# Fitting a helical minibinder to a bacterial transposase

A lone tryptophan sits on a strand of our target, a bacterial transposase (possibly just one domain of it). It belongs to a surface of strands and loops that faces an 86-residue helical minibinder.

Target sequence: MKHVVDKMLDKHQKLVHSEGVKILSHTQREIDEWVQHTVTIEGCDAPFKFRRTKKYRSLQGHKVNMTYYPETETVAGFDFEVMKVVRIKRF

Starting binder: DEDELFFSFVRVALLIGDEELLEEFADILENEDEDEEETRRKLRRVYRKLKRKVERVLGSKSESERRELKRAMRKFERLFNRYLNQ

Backbone model:
């Protein structure tokens, strides 16, 4: 992660665009008014996460276009890399 | 187009550090089953939330950060108004 000052100036440059990526797994968990979506893709160990108000028809086995950025989640004091999905559409 | 609008919103949301608002905007745009009028109404609601949050945090930003945020917000507003009024 860049220094705090650089973070403000360079935040949107962290966005990664991937087209035609095959989804290996897609789980959907309802939390309050949101559905927590988690997908995995071939070649990347980090999960791709996003929240929406709706369940989707499973993306497993389908190709998508995604825009995302990496972020660190801390769970019980341990840091994990996660990809925060900003936008996802079927290819 | 919709992609330019979306990414201009993303820039503002990330500058103010509001990932929930970013997810709300994405949710609205990804819902292809809703009619256009309902979508427009939801977009206006999210816009009002964004504007209030931007105004709240401007006072805590440095002069340089304030200028960047205002510029990003002006760009988003131009694209947003174009999108809604076409």
């Amino acid at each position: 992660m860049k220094h705090v000052v650089d973070k403000m100036l360079d935040k949107h440059q962290k966005l990664v665009h991937s087209e035609g990526v095959k989804i290996l797994s897609h789980t959907q968990r309802e939390i309050d008014e949101w559905v927590q979506h988690t997908v995995t893709i071939e070649g990347c160990d980090a999960p791709f996460k996003f929240r929406r108000t709706k369940k989707y028809r499973s993306l497993q086995g389908h190709k998508v276009n995604m825009t995302y950025y990496p972020e660190t989640e801390t769970v019980a004091g341990f840091d994990f890399e996660v990809m925060k999905v900003v936008r996802i559409k079927r290819f | 187009d919709e992609d330019e609008l979306f990414f201009s919103f993303v820039r503002v949301a990330l500058l103010i550090g509001d990932e929930e608002l970013l997810e709300e905007f994405a949710d609205i745009l990804e819902n292809e089953d809703e009619d256009e009028e309902e979508t427009r109404r939801k977009l206006r609601r999210v816009y009002r939330k964004l504007k209030r949050k931007v105004e709240r945090v401007l006072g805590s930003k440095s002069e340089s950060e304030r200028r960047e945020l205002k510029r990003a917000m002006r760009k988003f507003e131009r694209l947003f108004n174009r999108y809604l009024n076409q």

Each variant is made from the parent, the best design so far, and compared with it. Every structure and outcome here is computed rather than measured.

## E2->D/F7->W/E30->Y/D33->A

Binder E2, E30 and D33 form salt bridges with target R87, R52 and K54, respectively, while binder F7 rests against target H17 and T67. What happens when all four change?

Prediction: Binding is greatly reduced in the model. No reliable pose emerges, so there are no new contacts to explain the loss, and no single substitution can be blamed.

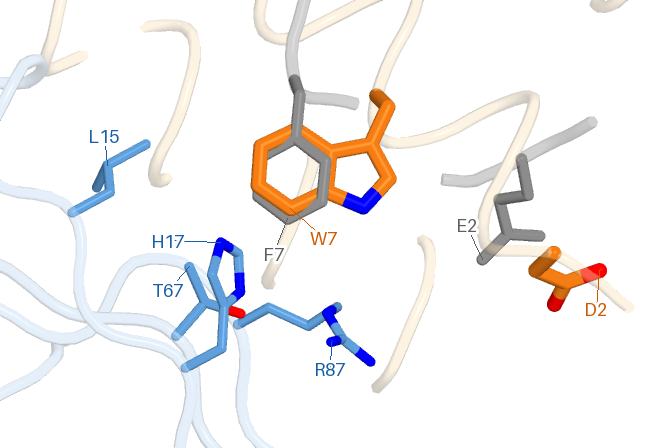
F7->W and E2->D near target L15, H17, T67 and R87, with old side chains gray, new ones orange and target residues blue. In every panel, a dashed line is a polar contact in that particular model; the discussion ignores those that don't recur across predictions.

## L29->M

L29, in the binder's second helix, makes no consistent contact with the target. Does a methionine here matter?

Prediction: The substitution is predicted to be helpful, and this variant becomes the parent. M29 has no consistent contact either, and binder E2 loses its salt bridge to target R87, so the contacts do not explain the gain.

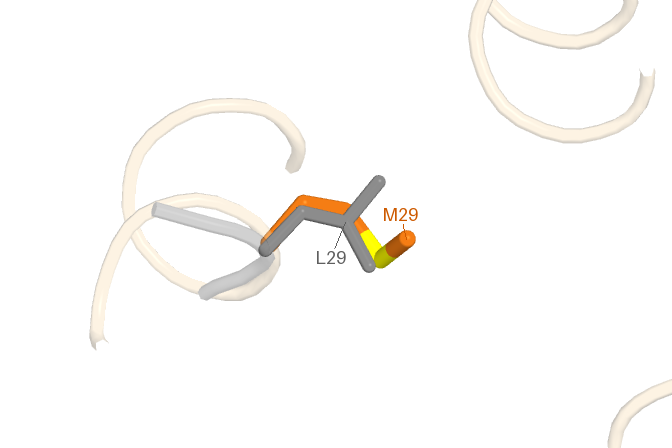
L29->M, with no target residue near enough to draw.

## E2->D/E19->R/E24->A/D27->Y

Binder E2 is now free, E19 pairs with target K84, and E24 lies against target W34. Binder D27 nestles against target W34, R52 and T53, hydrogen bonding to the threonine's side chain and backbone. How does a less acidic second helix fare?

Prediction: The result is a large predicted loss, with no dependable pose. Removing acids that face a basic surface is a plausible cause.

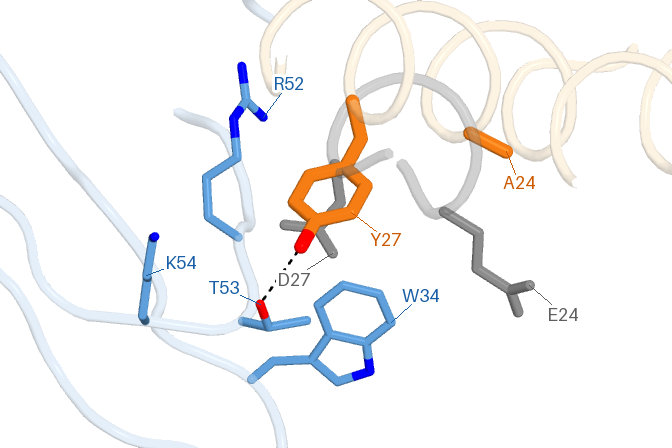
D27->Y and E24->A beside target W34, R52, T53 and K54.

## L14->Q

L14, in the binder's first helix, leans on target Y69. What does a polar glutamine do in its place?

Prediction: This variant is predicted to bind worse. The binder shifts, Q14 meets target L15 instead, and binder E23 loses its hydrogen bond to the backbone of target R51. In this setting, glutamine seems not to make up for the lost packing.

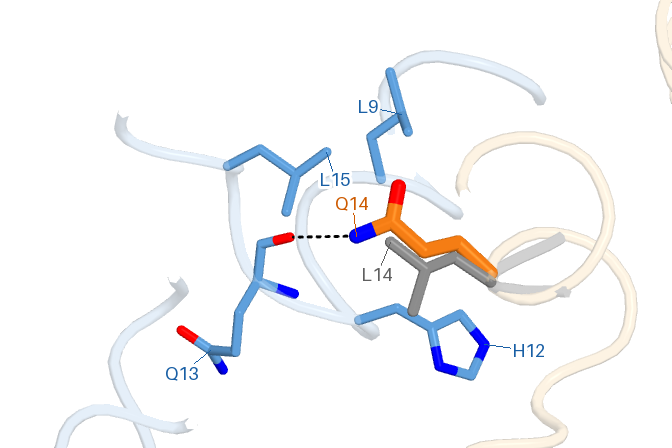
L14->Q near target L9, H12, Q13 and L15, with the old binder overlaid on the new pose.

## F7->M/R11->K/E23->R/D27->T

Binder F7 touches target H17 and T67, and binder R11 engages target D10 and H12. On the second helix, E23 pairs with target R51 and D27 hydrogen bonds to target T53. What follows from changing both helices?

Prediction: Predicted binding is sharply reduced. The pose moves, leaving M7 and K11 only grazing the target. T27 keeps the bond to the T53 backbone, but R23 puts a positive charge beside target R51, and that repulsion probably contributes.

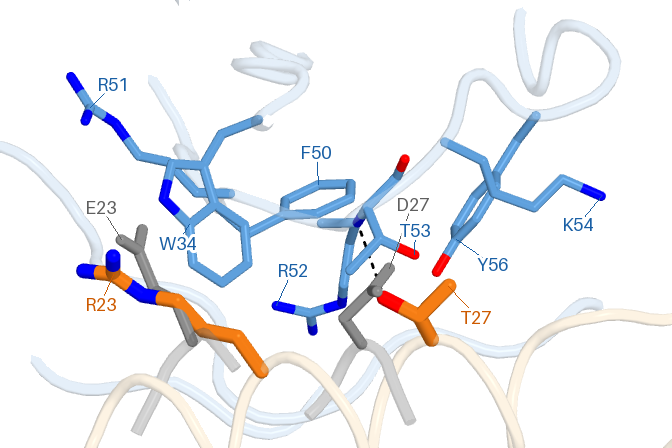
D27->T and E23->R with target W34, R51, R52, T53 and K54.

## F6->M/L14->Q/E23->D/S64->R

Binder F6 covers target V86 and R87, L14 touches target Y69, and E23 pairs with target R51. S64, in the binder's fourth helix, has no regular partner. How does this combination compare?

Prediction: Predicted binding is improved, and all four substitutions join M29 in the new parent. D23 lies against target W34 and forms salt bridges with R51, R52 and K84, though binder E19 gives up its own bridge to K84. Q14 now hydrogen bonds to the backbone of target H12 and Q13, M6 just brushes V86, and R64 stays free.

The shorter acid may fit the basic cluster better, but no variant isolates it. Glutamine 14, a predicted loss alone, takes on different contacts in this company.

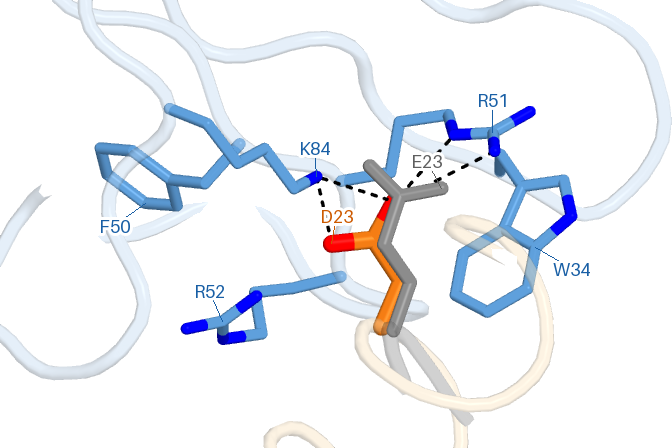
E23->D among target W34, F50, R51, R52 and K84.

## M6->L/F7->Y/Q14->T/K51->R

Binder M6 skims target V86, F7 sits against target L15, H17 and T67, and Q14 holds the backbone of target H12 and Q13. The binder's K51, in its third helix, has no steady contact. Do these modest swaps register?

Prediction: Together they are predicted to be harmless, but are not carried forward. L6 meets target V86 and R87, Y7 hydrogen bonds to T67, and T14 trades the backbone bonds for contact with Y69. Gains and losses may cancel.

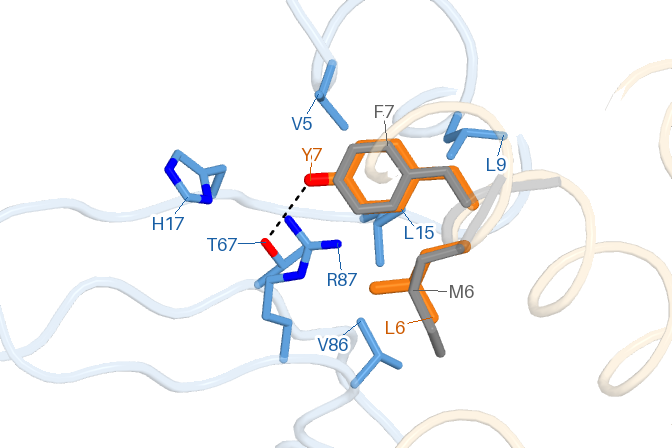
F7->Y and M6->L near target L15, H17, T67, V86 and R87.

## D27->K

Binder D27 rests on target R52 and T53, hydrogen bonding to the latter. What if only its charge is reversed, using a lysine?

Prediction: This substitution is predicted to be very harmful, and the binder finds no convincing pose. The loss belongs to position 27 alone. Lysine probably cannot reproduce the bonds to T53, and it brings positive charge toward target R52 and K54.

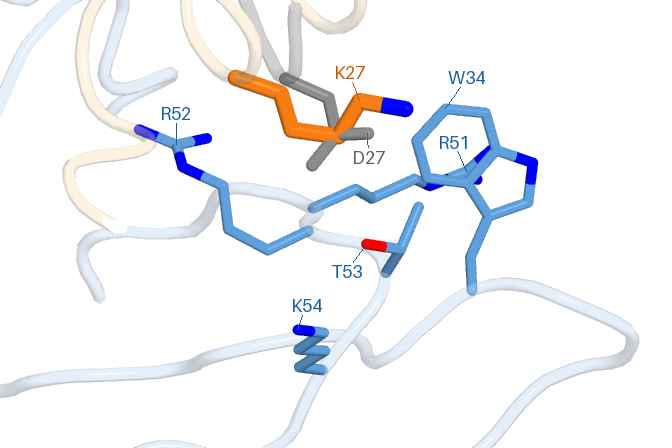
D27->K beside target W34, R51, R52, T53 and K54.

## F7->E/E19->S/A26->G/N31->D

Binder F7 contacts target L15, H17 and T67, and E19 lies against target K84. Binder A26 only grazes target R52 and V86, as loop residue N31 does K54. What comes of replacing them?

Prediction: The variant is expected to bind worse. E7 hydrogen bonds to target H17 and D31 pairs with K54, but binder L22 leaves target V86. The new polar contacts may not offset poorer packing, and glycine could loosen the helix.

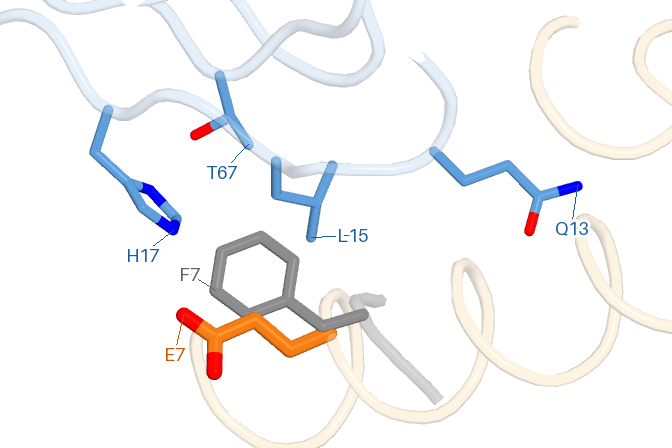
F7->E with target Q13, L15, H17 and T67.

## F7->S/R11->T/D27->S/E30->Y

Binder F7 occupies the patch around target L15, R11 touches target Q13, and D27 bonds to target T53. Binder E30 links to target R52, Y56 and the I88 backbone. How do three smaller side chains and a tyrosine fare?

Prediction: A large loss is predicted. S7 and S27 hardly reach the target, T11 loses contact, and Y30 lies on target V86 and R87. The small side chains probably leave too much of the interface unfilled.

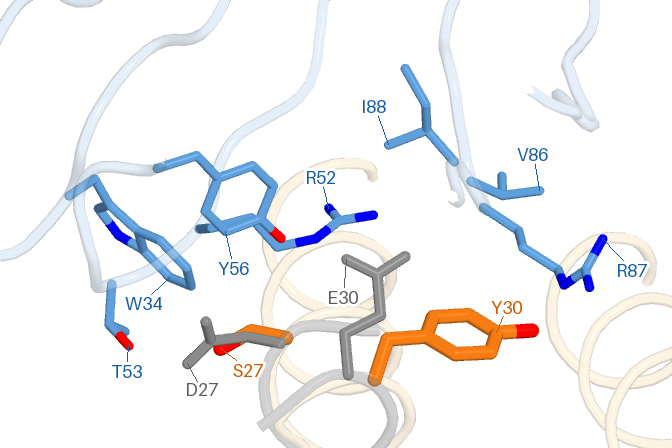
E30->Y and D27->S near target R52, T53, Y56, V86 and R87.

## N31->F

N31, in the loop after the binder's second helix, makes only glancing contact with target K54. Does an aromatic ring make a difference?

Prediction: Predicted binding is essentially unchanged, and the parent stays. F31 settles against K54 and binder E34 pairs with that lysine, while binder E30 loses its bond to the target I88 backbone. It looks like an even trade.

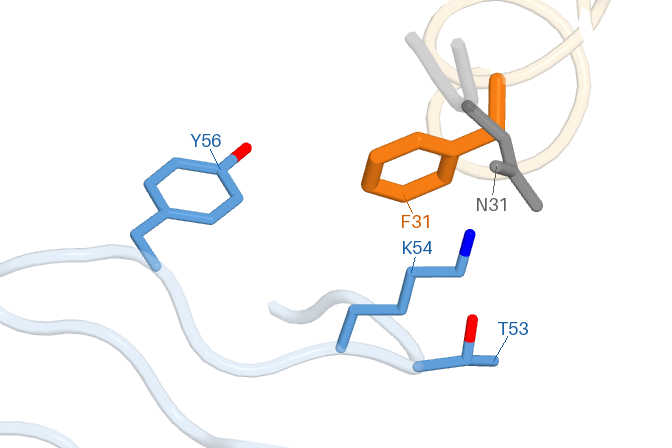
N31->F beside target T53, K54 and Y56.

## V10->A/E20->I/E24->W/E30->N

Binder V10 touches target V86, E20 sits near the like-charged target E33, and E24 lies on target W34. Binder E30 bonds to target R52, Y56 and I88. What happens with a trimmed valine and three fewer acids?

Prediction: The design is predicted to bind far worse. W24 spreads over target E33, W34 and T53, and A10 still reaches V86, but I20 is free and N30 only skims the surface. Target R52 loses its salt bridges to binder positions 23 and 30. Reduced negative charge overall may matter, though the cause is not isolated.

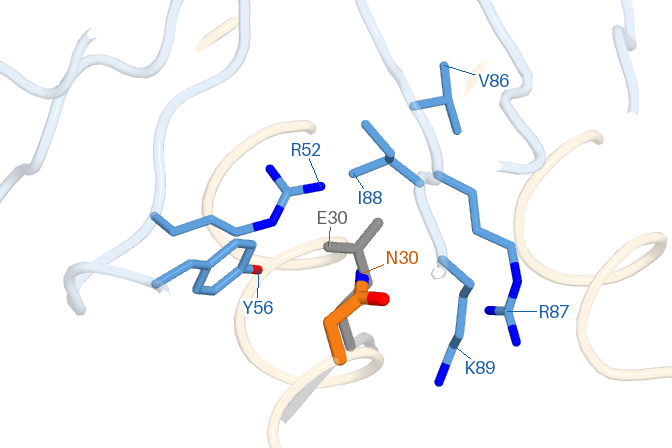
E30->N with target R52, Y56, V86, R87, I88 and K89.

## Q14->L/E19->D/N31->E/D33->Y

Binder Q14 bonds to the backbone of target H12 and Q13, and E19 touches target K84. In the binder's loop, N31 brushes target K54 while D33 pairs with it. What if leucine returns and the acids are rearranged?

Prediction: The set is predicted to be harmful. L14 touches target Q13 and Y69, D19 pairs with R51 while staying near E71, and E31 takes over K54 as Y33 loses contact. The missing backbone bonds from position 14 may be costly in this parent, although an earlier combination with threonine tolerates their loss.

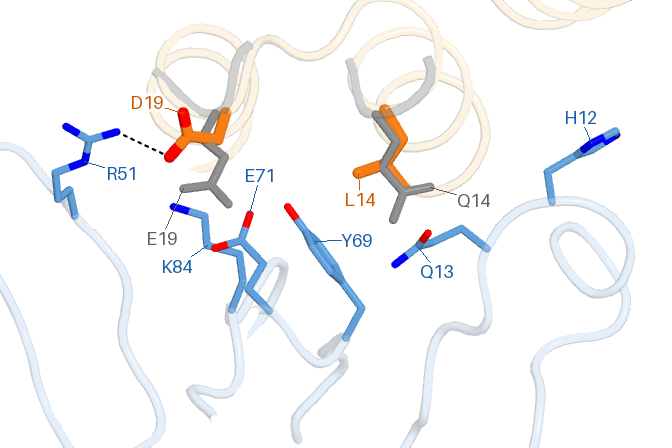
E19->D and Q14->L near target H12, Q13, R51, Y69, E71 and K84.

## E4->Y/F7->L/R11->F/E24->Q

Binder E4 has no regular partner, F7 contacts target L15, H17 and T67, and binder R11 and E24 touch target Q13 and W34, respectively. How does a more hydrophobic first helix behave?

Prediction: Modelled binding is much reduced. The binder shifts, with F11 against target M8 and H12, Y4 and L7 making only faint contact, and Q24 still on W34. The new side chains may draw the helix into a poorer position.

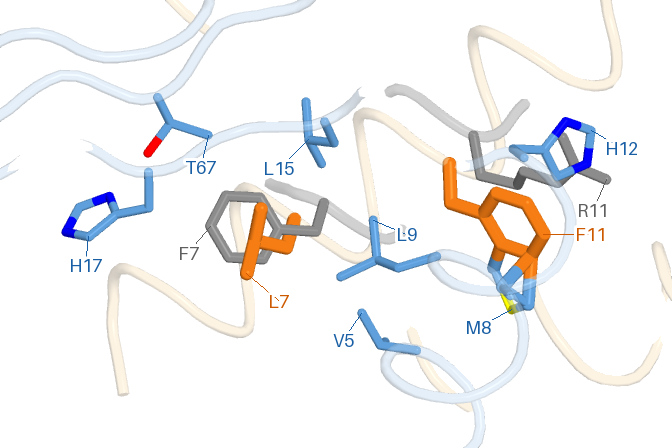
F7->L and R11->F among target M8, L9, H12, L15, H17 and T67.

## E30->Y

Binder E30 forms a salt bridge with target R52 and hydrogen bonds to Y56 and the I88 backbone. What does tyrosine do here by itself?

Prediction: It is predicted to be harmless, and the parent is retained. Y30 lies along target R87 and K89, and binder D3 gains a bridge to K89, perhaps compensating for the lost bonds. Binder D23 also lets go of R52, so losing the bridges to that arginine seems insufficient to explain the earlier large losses.

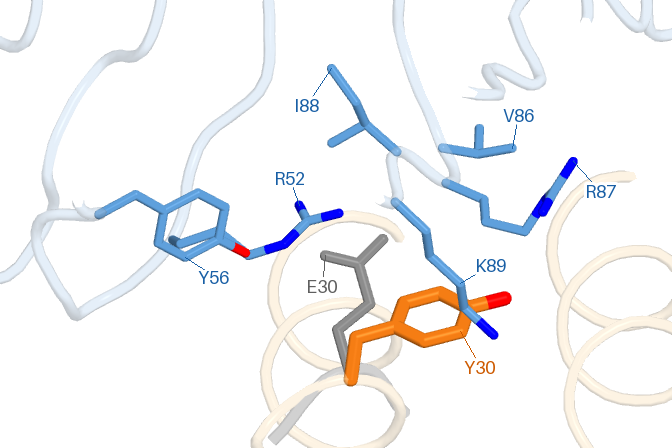
E30->Y beside target R52, Y56, R87, I88 and K89.

## D3->T/D23->W/A26->R/D33->Y

Binder D3 pairs with target R87, D23 with target R51, R52 and K84, and D33 with target K54. Binder A26 lightly touches target R52 and V86. What results from removing three aspartates and adding an arginine?

Prediction: The predicted loss is large, and no trustworthy pose remains. Lost charge pairing and extra bulk near target R52 are both plausible causes.

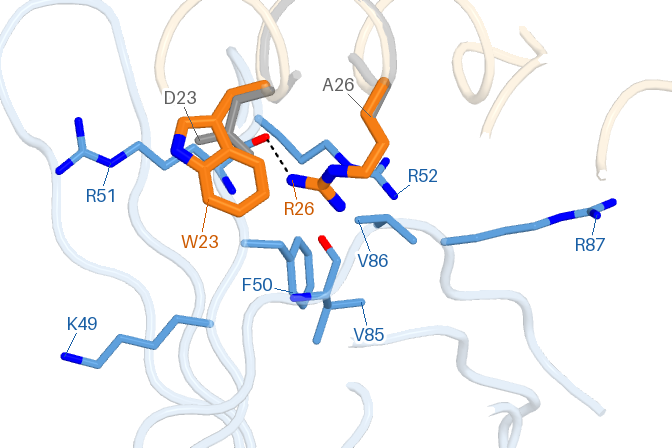
D23->W and A26->R near target R51, R52, V86 and R87.

## The resulting design

The best design carries F6->M/L14->Q/E23->D/L29->M/S64->R. It is predicted to bind far better than the starting binder, with a confidently modelled interface.

Final binder: DEDELMFSFVRVAQLIGDEELLDEFADIMENEDEDEEETRRKLRRVYRKLKRKVERVLGSKSERERRELKRAMRKFERLFNRYLNQ

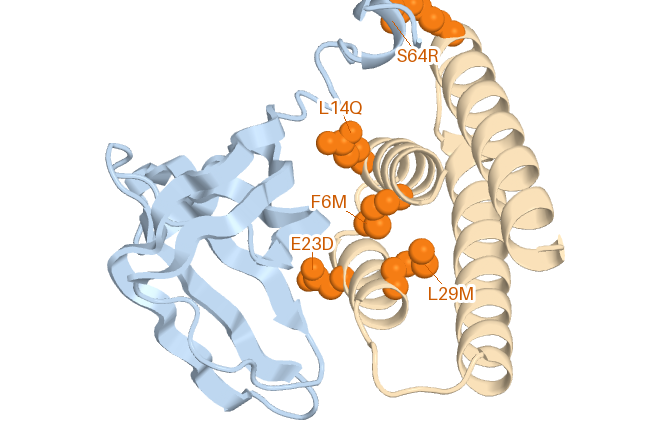
The whole final complex, with the target pale blue, the binder pale orange and side chains that differ from the start as orange spheres.

## What this target wants

The predictions favor an acidic second helix facing the target's basic residues. Binder D23 reaches target R51, R52 and K84, while D27 hydrogen bonds to target T53. Every variant replacing D27 shows a large predicted loss, including lysine alone. Binder D3 and D33 add outlying salt bridges to target R87 and K54.

On the first helix, the predictions favor phenylalanine or tyrosine at position 7 against target L15 and T67, though that evidence comes from combinations. Hydrophobic binder V10 and L22 cover target V86. The choice at position 14 depends on context, with glutamine bonding to the target backbone in the best design. Binder positions 30 and 31 each tolerate an aromatic ring.

The changes to avoid, according to the predictions, are positive charge or bulky rings at binder positions 23 and 27, loss of the ring at position 7, and removal of several interface acids at once.